The target is the mRNA interferase MazF from Clostridia.

Target sequence: MPAEIPRPGDIYRVSLEGTGHILRGPHYAVVVSDEPFNYLSTVVIVPLSTGARPATFRPELTFHGKVTRALPDQIRAVDKRRLKDFQGNVASTSFFMALQASLQDLLALN

Starting nanobody sequence: QVQLQESGGGLVQPGGSLRLSCAASGDISSDMAMGWYRQAPGHQRELVAVKYVGVVGAYTESVKGRFTISRDNARKMVYLQMNSLKPEDTAVYYCNAERYIVGDGSVYREDYWGQGTQVTVSS

All structures and outcomes here are computational predictions, not measurements.

## Mutant 1

Q: Binder Tyr59 (CDR2) grazes target Met97, while in CDR3 Glu98 hydrogen-bonds to target Ser94 and Ile101 rests against target Thr62. Should I prioritize Y59D/E98D/I101L?

A: No, predicted binding falls, so the starting design remains the baseline. Leu101 still meets target Thr62, but the shorter Asp98 loses the hydrogen bond, and CDR2 loses contacts with target Thr56, Met97 and Ala101. No single substitution can be blamed.

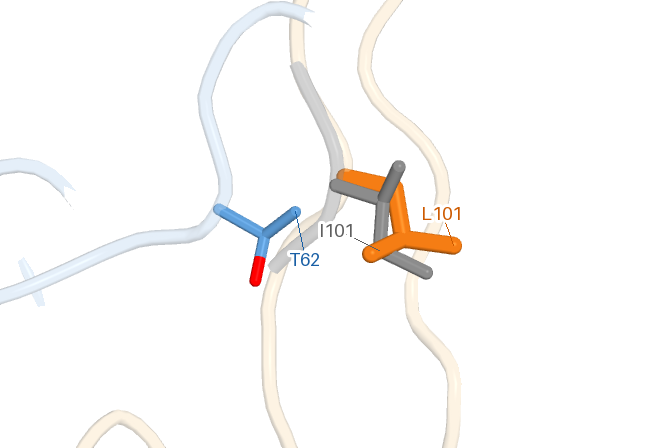
I101L beside target Thr62, with the old side chain gray, the new one orange and the target blue. Throughout, dashed lines are the polar contacts of just the one model drawn; the text follows the consensus of the predictions, so the two can differ.

## Mutant 2

Q: Binder Val56 (CDR2) forms a backbone hydrogen bond with target Thr56 and touches target Ala101. Would V56I leave predicted binding unaffected?

A: No, predicted binding rises, and this becomes the baseline. Ile56 keeps the backbone bond and now lies against target Thr56 and Asp105. Its extra carbon probably fills the space better while preserving valine's branched shape.

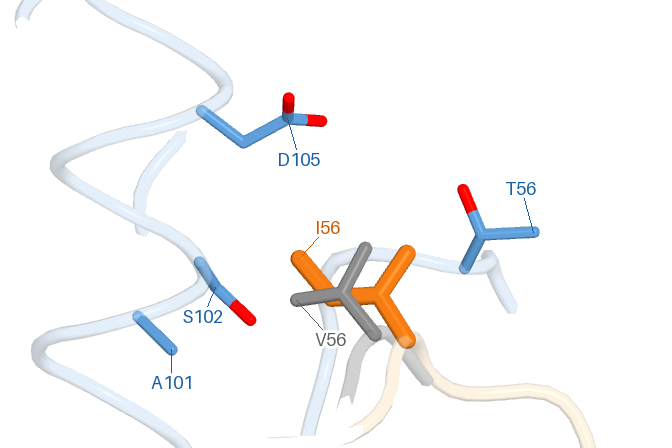
V56I with target Thr56, Ala101 and Asp105.

## Mutant 3

Q: Binder Gly103 (CDR3) skims target Phe63, His64 and Gln87. Would dropping G103D mean missing a better candidate?

A: No, modelled binding is about the same, and the baseline stays. Asp103 only brushes target His64. The loop loses backbone hydrogen bonds to target Gln87 but gains packing through binder Val102 and Val107, changes that may cancel.

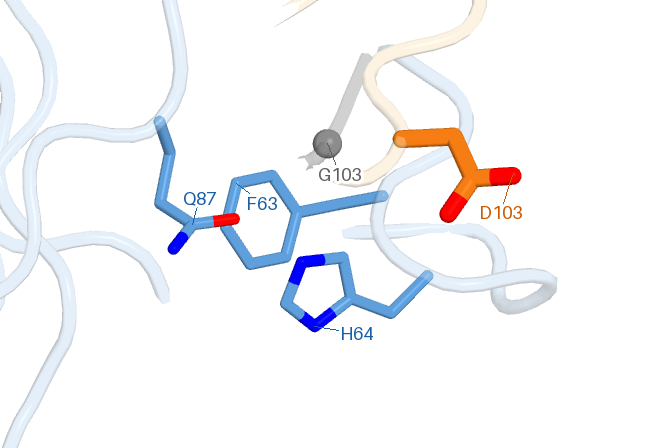
G103D near target Phe63, His64 and Gln87.

## Mutant 4

Q: Binder Val53 (CDR2) has no stable contact. In CDR3, Gly105 bonds backbone to backbone with target Gln87, and Ser106 grazes target Gln87 and Gly88. Is V53S/G105K/S106R expected to bind better or worse than the baseline?

A: Better; predicted binding improves, and all three substitutions carry forward. Lys105 trades the backbone bond for a salt bridge to target Asp85, while Ser53 and Arg106 make little or no contact. Binder Val102 and Val107 gain packing against target Gln87 and Val90. Charge pairing or a snugger loop could be responsible, but no substitution is isolated.

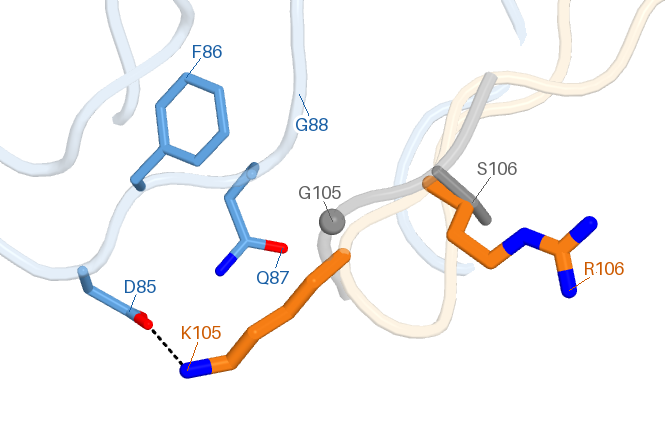
G105K/S106R with target Asp85, Gln87 and Gly88.

## Mutant 5

Q: Binder Ser30 (CDR1) and Glu98 hydrogen-bond to target Glu60 and Ser94, respectively. Binder Tyr52 (CDR2) nestles among target Pro59, Ser94, Phe95 and Ala98, bonding to the Phe95 backbone. If I introduce S30R/Y52I/E98Y, does predicted binding go down?

A: Yes, it drops sharply, and the baseline stays. The mutant cannot be placed reliably, so its contacts are unknown. Replacing three hydrogen-bonding side chains at once plausibly removes too much anchoring.

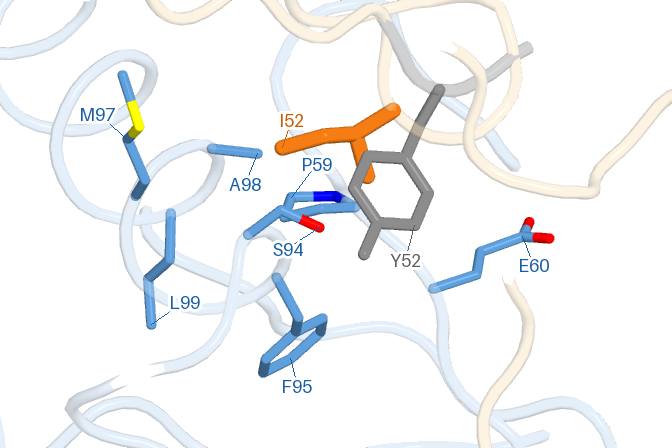
Y52I laid onto the earlier design's pose, near target Pro59, Ser94, Phe95 and Ala98.

## Mutant 6

Q: Binder Tyr52 bonds to target Phe95, and binder Tyr59 grazes target Met97. Binder Val102 (CDR3) pairs with the backbone of target Thr62 and His64 and touches target Phe63 and Gln87. How does Y52H/Y59F/V102L affect the computed favourability of binding?

A: It falls steeply, so none is kept. His52 retains packing against target Phe95 and Ala98 but loses the hydrogen bond, and Phe59 has no lasting contact. Leu102 reaches target Ile11 but gives up the bond to target His64. Either lost bond could contribute.

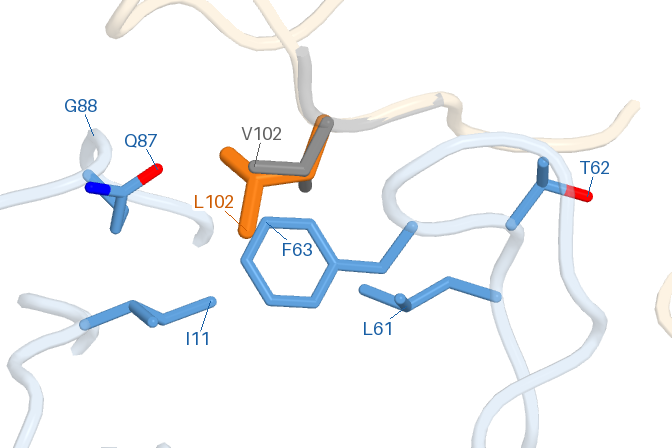
V102L among target Ile11, Thr62, Phe63 and Gln87.

## Mutant 7

Q: Binder Glu98 hydrogen-bonds to Ser94, in a target helix. Does E98Q deserve priority?

A: No, predicted binding falls greatly, and Glu98 stays. Gln98 scarcely meets target Ser94, and binder Leu47, Val55 and Ile56 also lose interactions. Since glutamine is nearly the same size, the charged carboxylate, a stronger hydrogen-bond acceptor, probably matters. The bond lost with Asp98 earlier suggests that reach matters too.

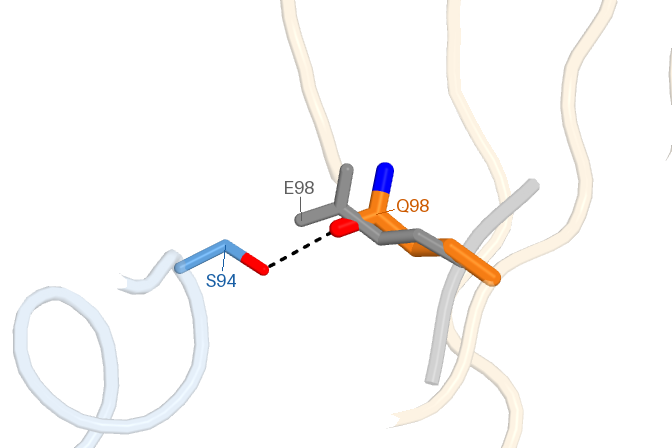
E98Q beside target Ser94.

## Mutant 8

Q: Binder Lys105 forms a salt bridge with target Asp85. Is it true that K105Y would leave modelled binding unaffected?

A: Yes, essentially, and the baseline keeps lysine. Tyr105 leans on target Gln87 instead. The salt bridge appears replaceable, perhaps because aromatic packing compensates.

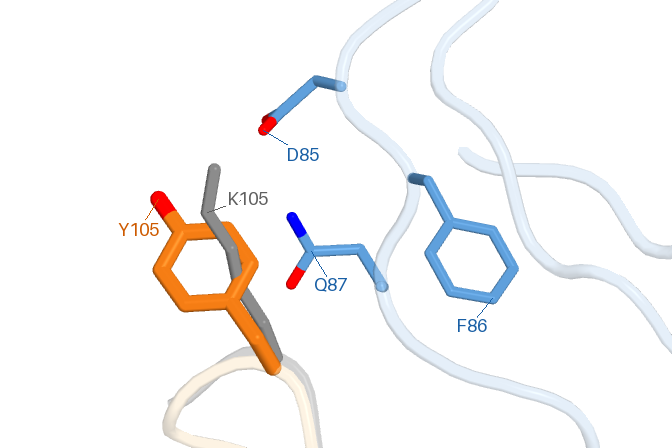
K105Y with target Asp85, Phe86 and Gln87.

## Mutant 9

Q: Binder Asp31 (CDR1) sits against target Glu60, Leu61 and Val67 and hydrogen-bonds to target Thr62. I'm tempted to drop D31H. Would I miss a better candidate?

A: Yes, it is predicted to bind better and becomes the baseline. His31 gives up the bonds to target Thr62, stays against target Val67 and hydrogen-bonds to target Glu60, which binder Ser30 releases. Replacing an acid beside another acid with a hydrogen-bond donor likely relieves repulsion.

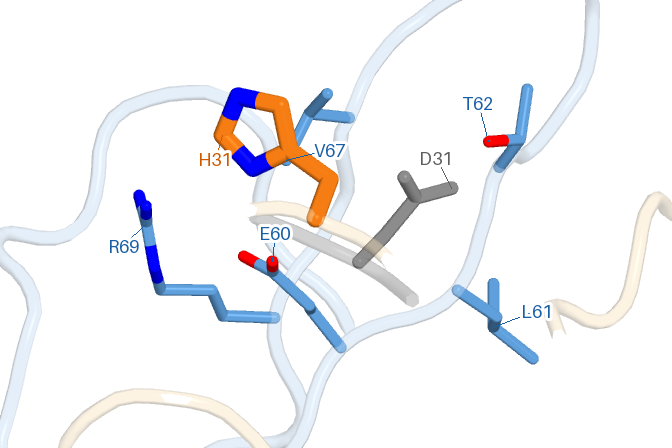
D31H with target Glu60, Thr62 and Val67.

## Mutant 10

Q: Binder Ile101 rests against Thr62, on a target strand. Is I101D expected to bind better or worse than the baseline?

A: Worse; predicted binding drops, and Ile101 stays. Asp101 still touches target Thr62, but further along CDR3 some packing and the salt bridge to target Asp85 disappear. A short, charged side chain may cover the threonine and support the loop less well.

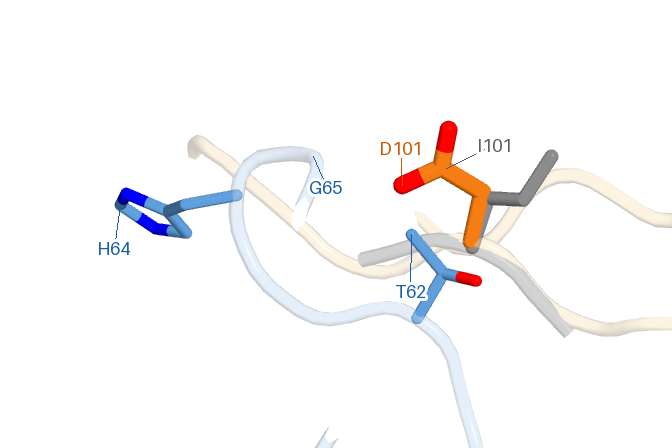
I101D near target Thr62, His64 and Gly65.

## Mutant 11

Q: If I instead trim that binder side chain on target Thr62 with I101A, does predicted binding go down?

A: Yes, it drops, leaving the baseline unchanged. Ala101 still meets target Thr62, so the contacts alone do not explain this. Together with I101D, it suggests that isoleucine's nonpolar bulk or shape is useful.

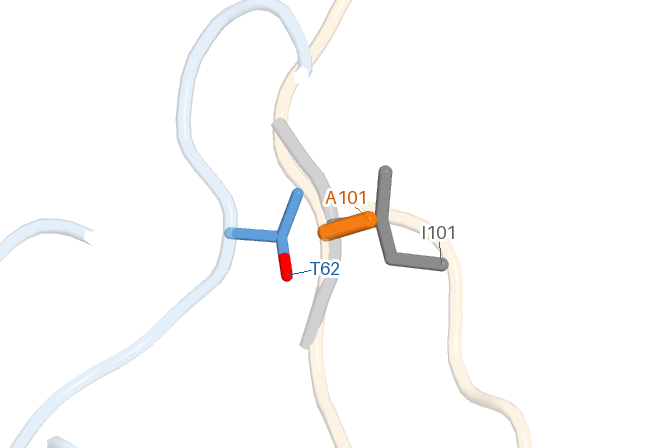
I101A beside target Thr62.

## Mutant 12

Q: Binder Tyr52 now hydrogen-bonds to target Ser94 and Phe95, binder Val55 (CDR2) touches target Thr56 and Pro59, and binder Lys105 pairs with target Asp85. How does Y52L/V55T/K105S affect the computed favourability of binding?

A: It falls a long way, and the baseline stays. No trustworthy arrangement of the complex emerges. Losing Tyr52 is a reasonable suspect, since leucine has neither ring nor hydroxyl, but the other substitutions may contribute.

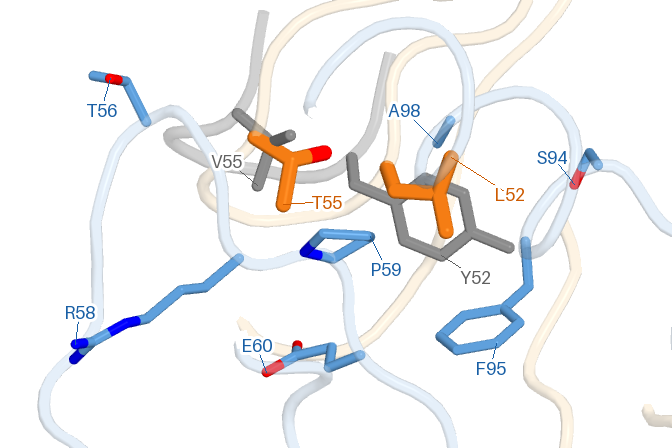
Y52L/V55T laid onto the earlier design's pose, near target Thr56, Pro59, Ser94 and Phe95.

## Mutant 13

Q: Besides making those hydrogen bonds, binder Tyr52 fits against target Glu60, Ser94, Phe95 and Ala98. Should I prioritize Y52R?

A: No, predicted binding falls sharply, and Tyr52 stays. Arg52 touches target Glu60 and bonds to its backbone but abandons the helix. This single substitution supports the inference that the site needs tyrosine's ring and hydroxyl, a combination that isoleucine, histidine and leucine also lack.

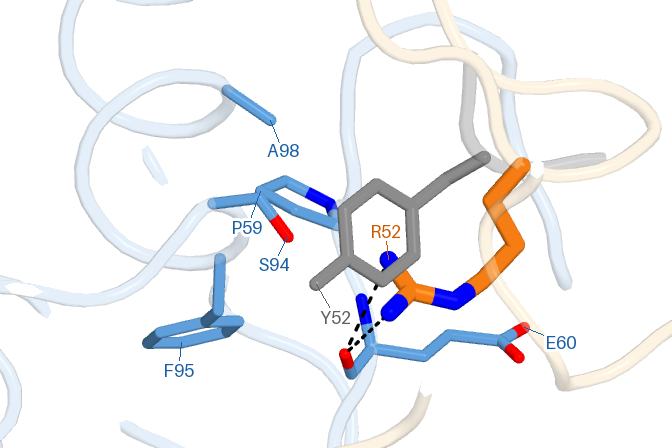
Y52R with target Glu60, Ser94, Phe95 and Ala98.

## Mutant 14

Q: Binder Ser30 now only grazes target Glu60. Would S30F leave predicted binding unaffected?

A: Yes, essentially, and the baseline keeps serine. Phe30 finds no consistent partner. With binder His31 engaging target Glu60, position 30 seems peripheral.

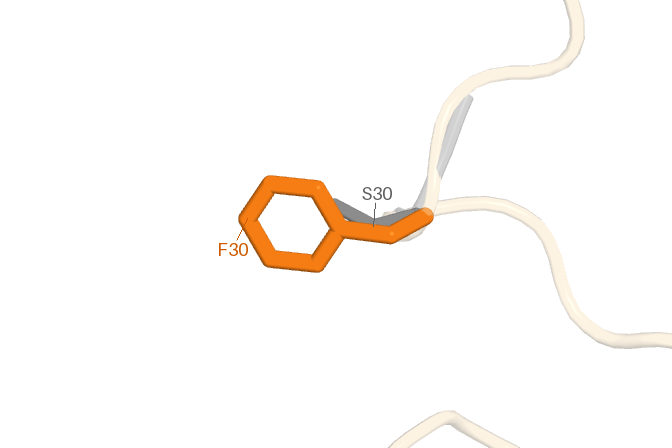
S30F, with no target residue close enough to draw.

## Mutant 15

Q: Binder Val107 (CDR3) lies against Gly88 and Val90 in a target loop. Would leaving out V107F mean missing a better candidate?

A: No, drop it; modelled binding declines steeply. Phe107 shifts to target Val90 and Thr93, while binder Tyr52 loses its hold on target Ser94 and binder His31 its packing against target Glu60. The larger ring may nudge the nanobody out of position, outweighing contacts gained by binder Ala58 and Tyr100.

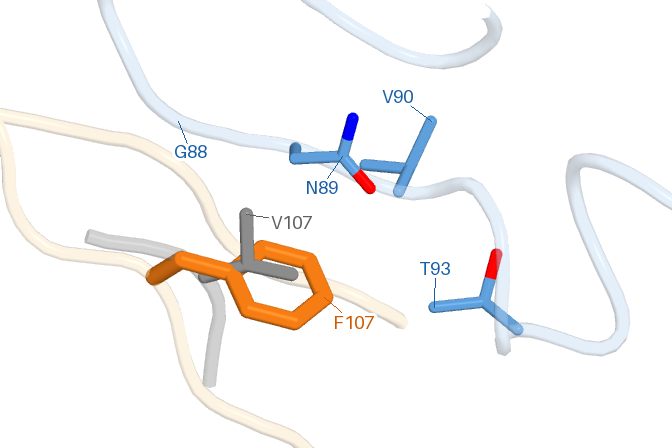
V107F with target Gly88, Val90 and Thr93.

## Mutant 16

Q: Binder Gly54 (CDR2) skims target Ala55 and Thr56. Is G54E expected to bind better or worse than the baseline?

A: Much worse in the prediction, so Gly54 stays. Glu54 makes no stable contact, binder Leu47 and Val50 leave target Ser94, and binder Tyr52 leaves target Glu60. Glycine may permit a backbone turn that positions CDR2.

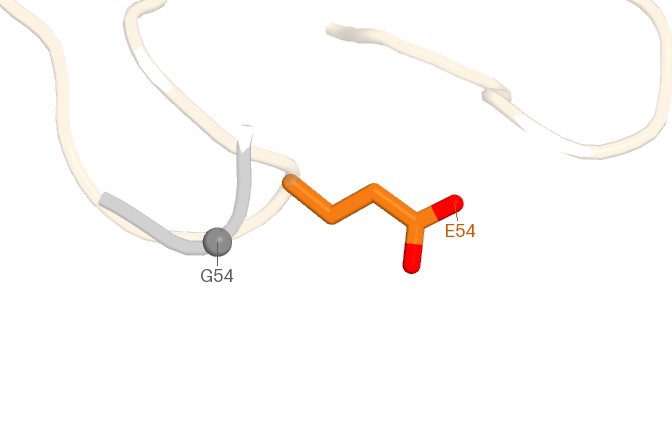
G54E, with the old binder laid onto the new pose and no target residue close enough to draw.

## What the predictions favor

The best design is mutant 9, which carries D31H/V53S/V56I/G105K/S106R. Its interface is confidently modelled, and it is predicted to bind far better than the start.

Final sequence: QVQLQESGGGLVQPGGSLRLSCAASGDISSHMAMGWYRQAPGHQRELVAVKYSGVIGAYTESVKGRFTISRDNARKMVYLQMNSLKPEDTAVYYCNAERYIVGDKRVYREDYWGQGTQVTVSS

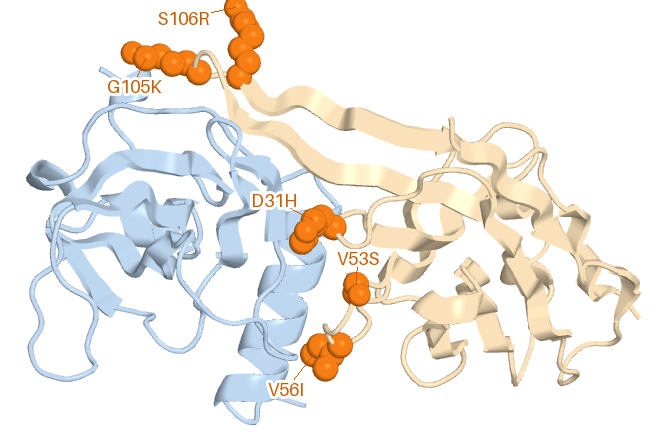
The final complex, with the target pale blue, the binder pale orange and the changed side chains as orange spheres.

The predictions favor a binder that holds the target helix around Ser94 and Phe95 with tyrosine at 52 and glutamate at 98. In CDR3, Tyr100 and Val102 pair with the target backbone at Thr62 and His64, with a bulky, nonpolar Ile101 between them. Isoleucine at binder position 56 suits the space by target Thr56 and Asp105, and histidine at 31 suits target Glu60 better than an acid does.

Binder positions 30, 103 and 105 tolerate the single substitutions tried. The predictions argue against replacing binder Tyr52, neutralizing Glu98, shrinking Ile101, enlarging Val107 to an aromatic ring or exchanging Gly54 for glutamate.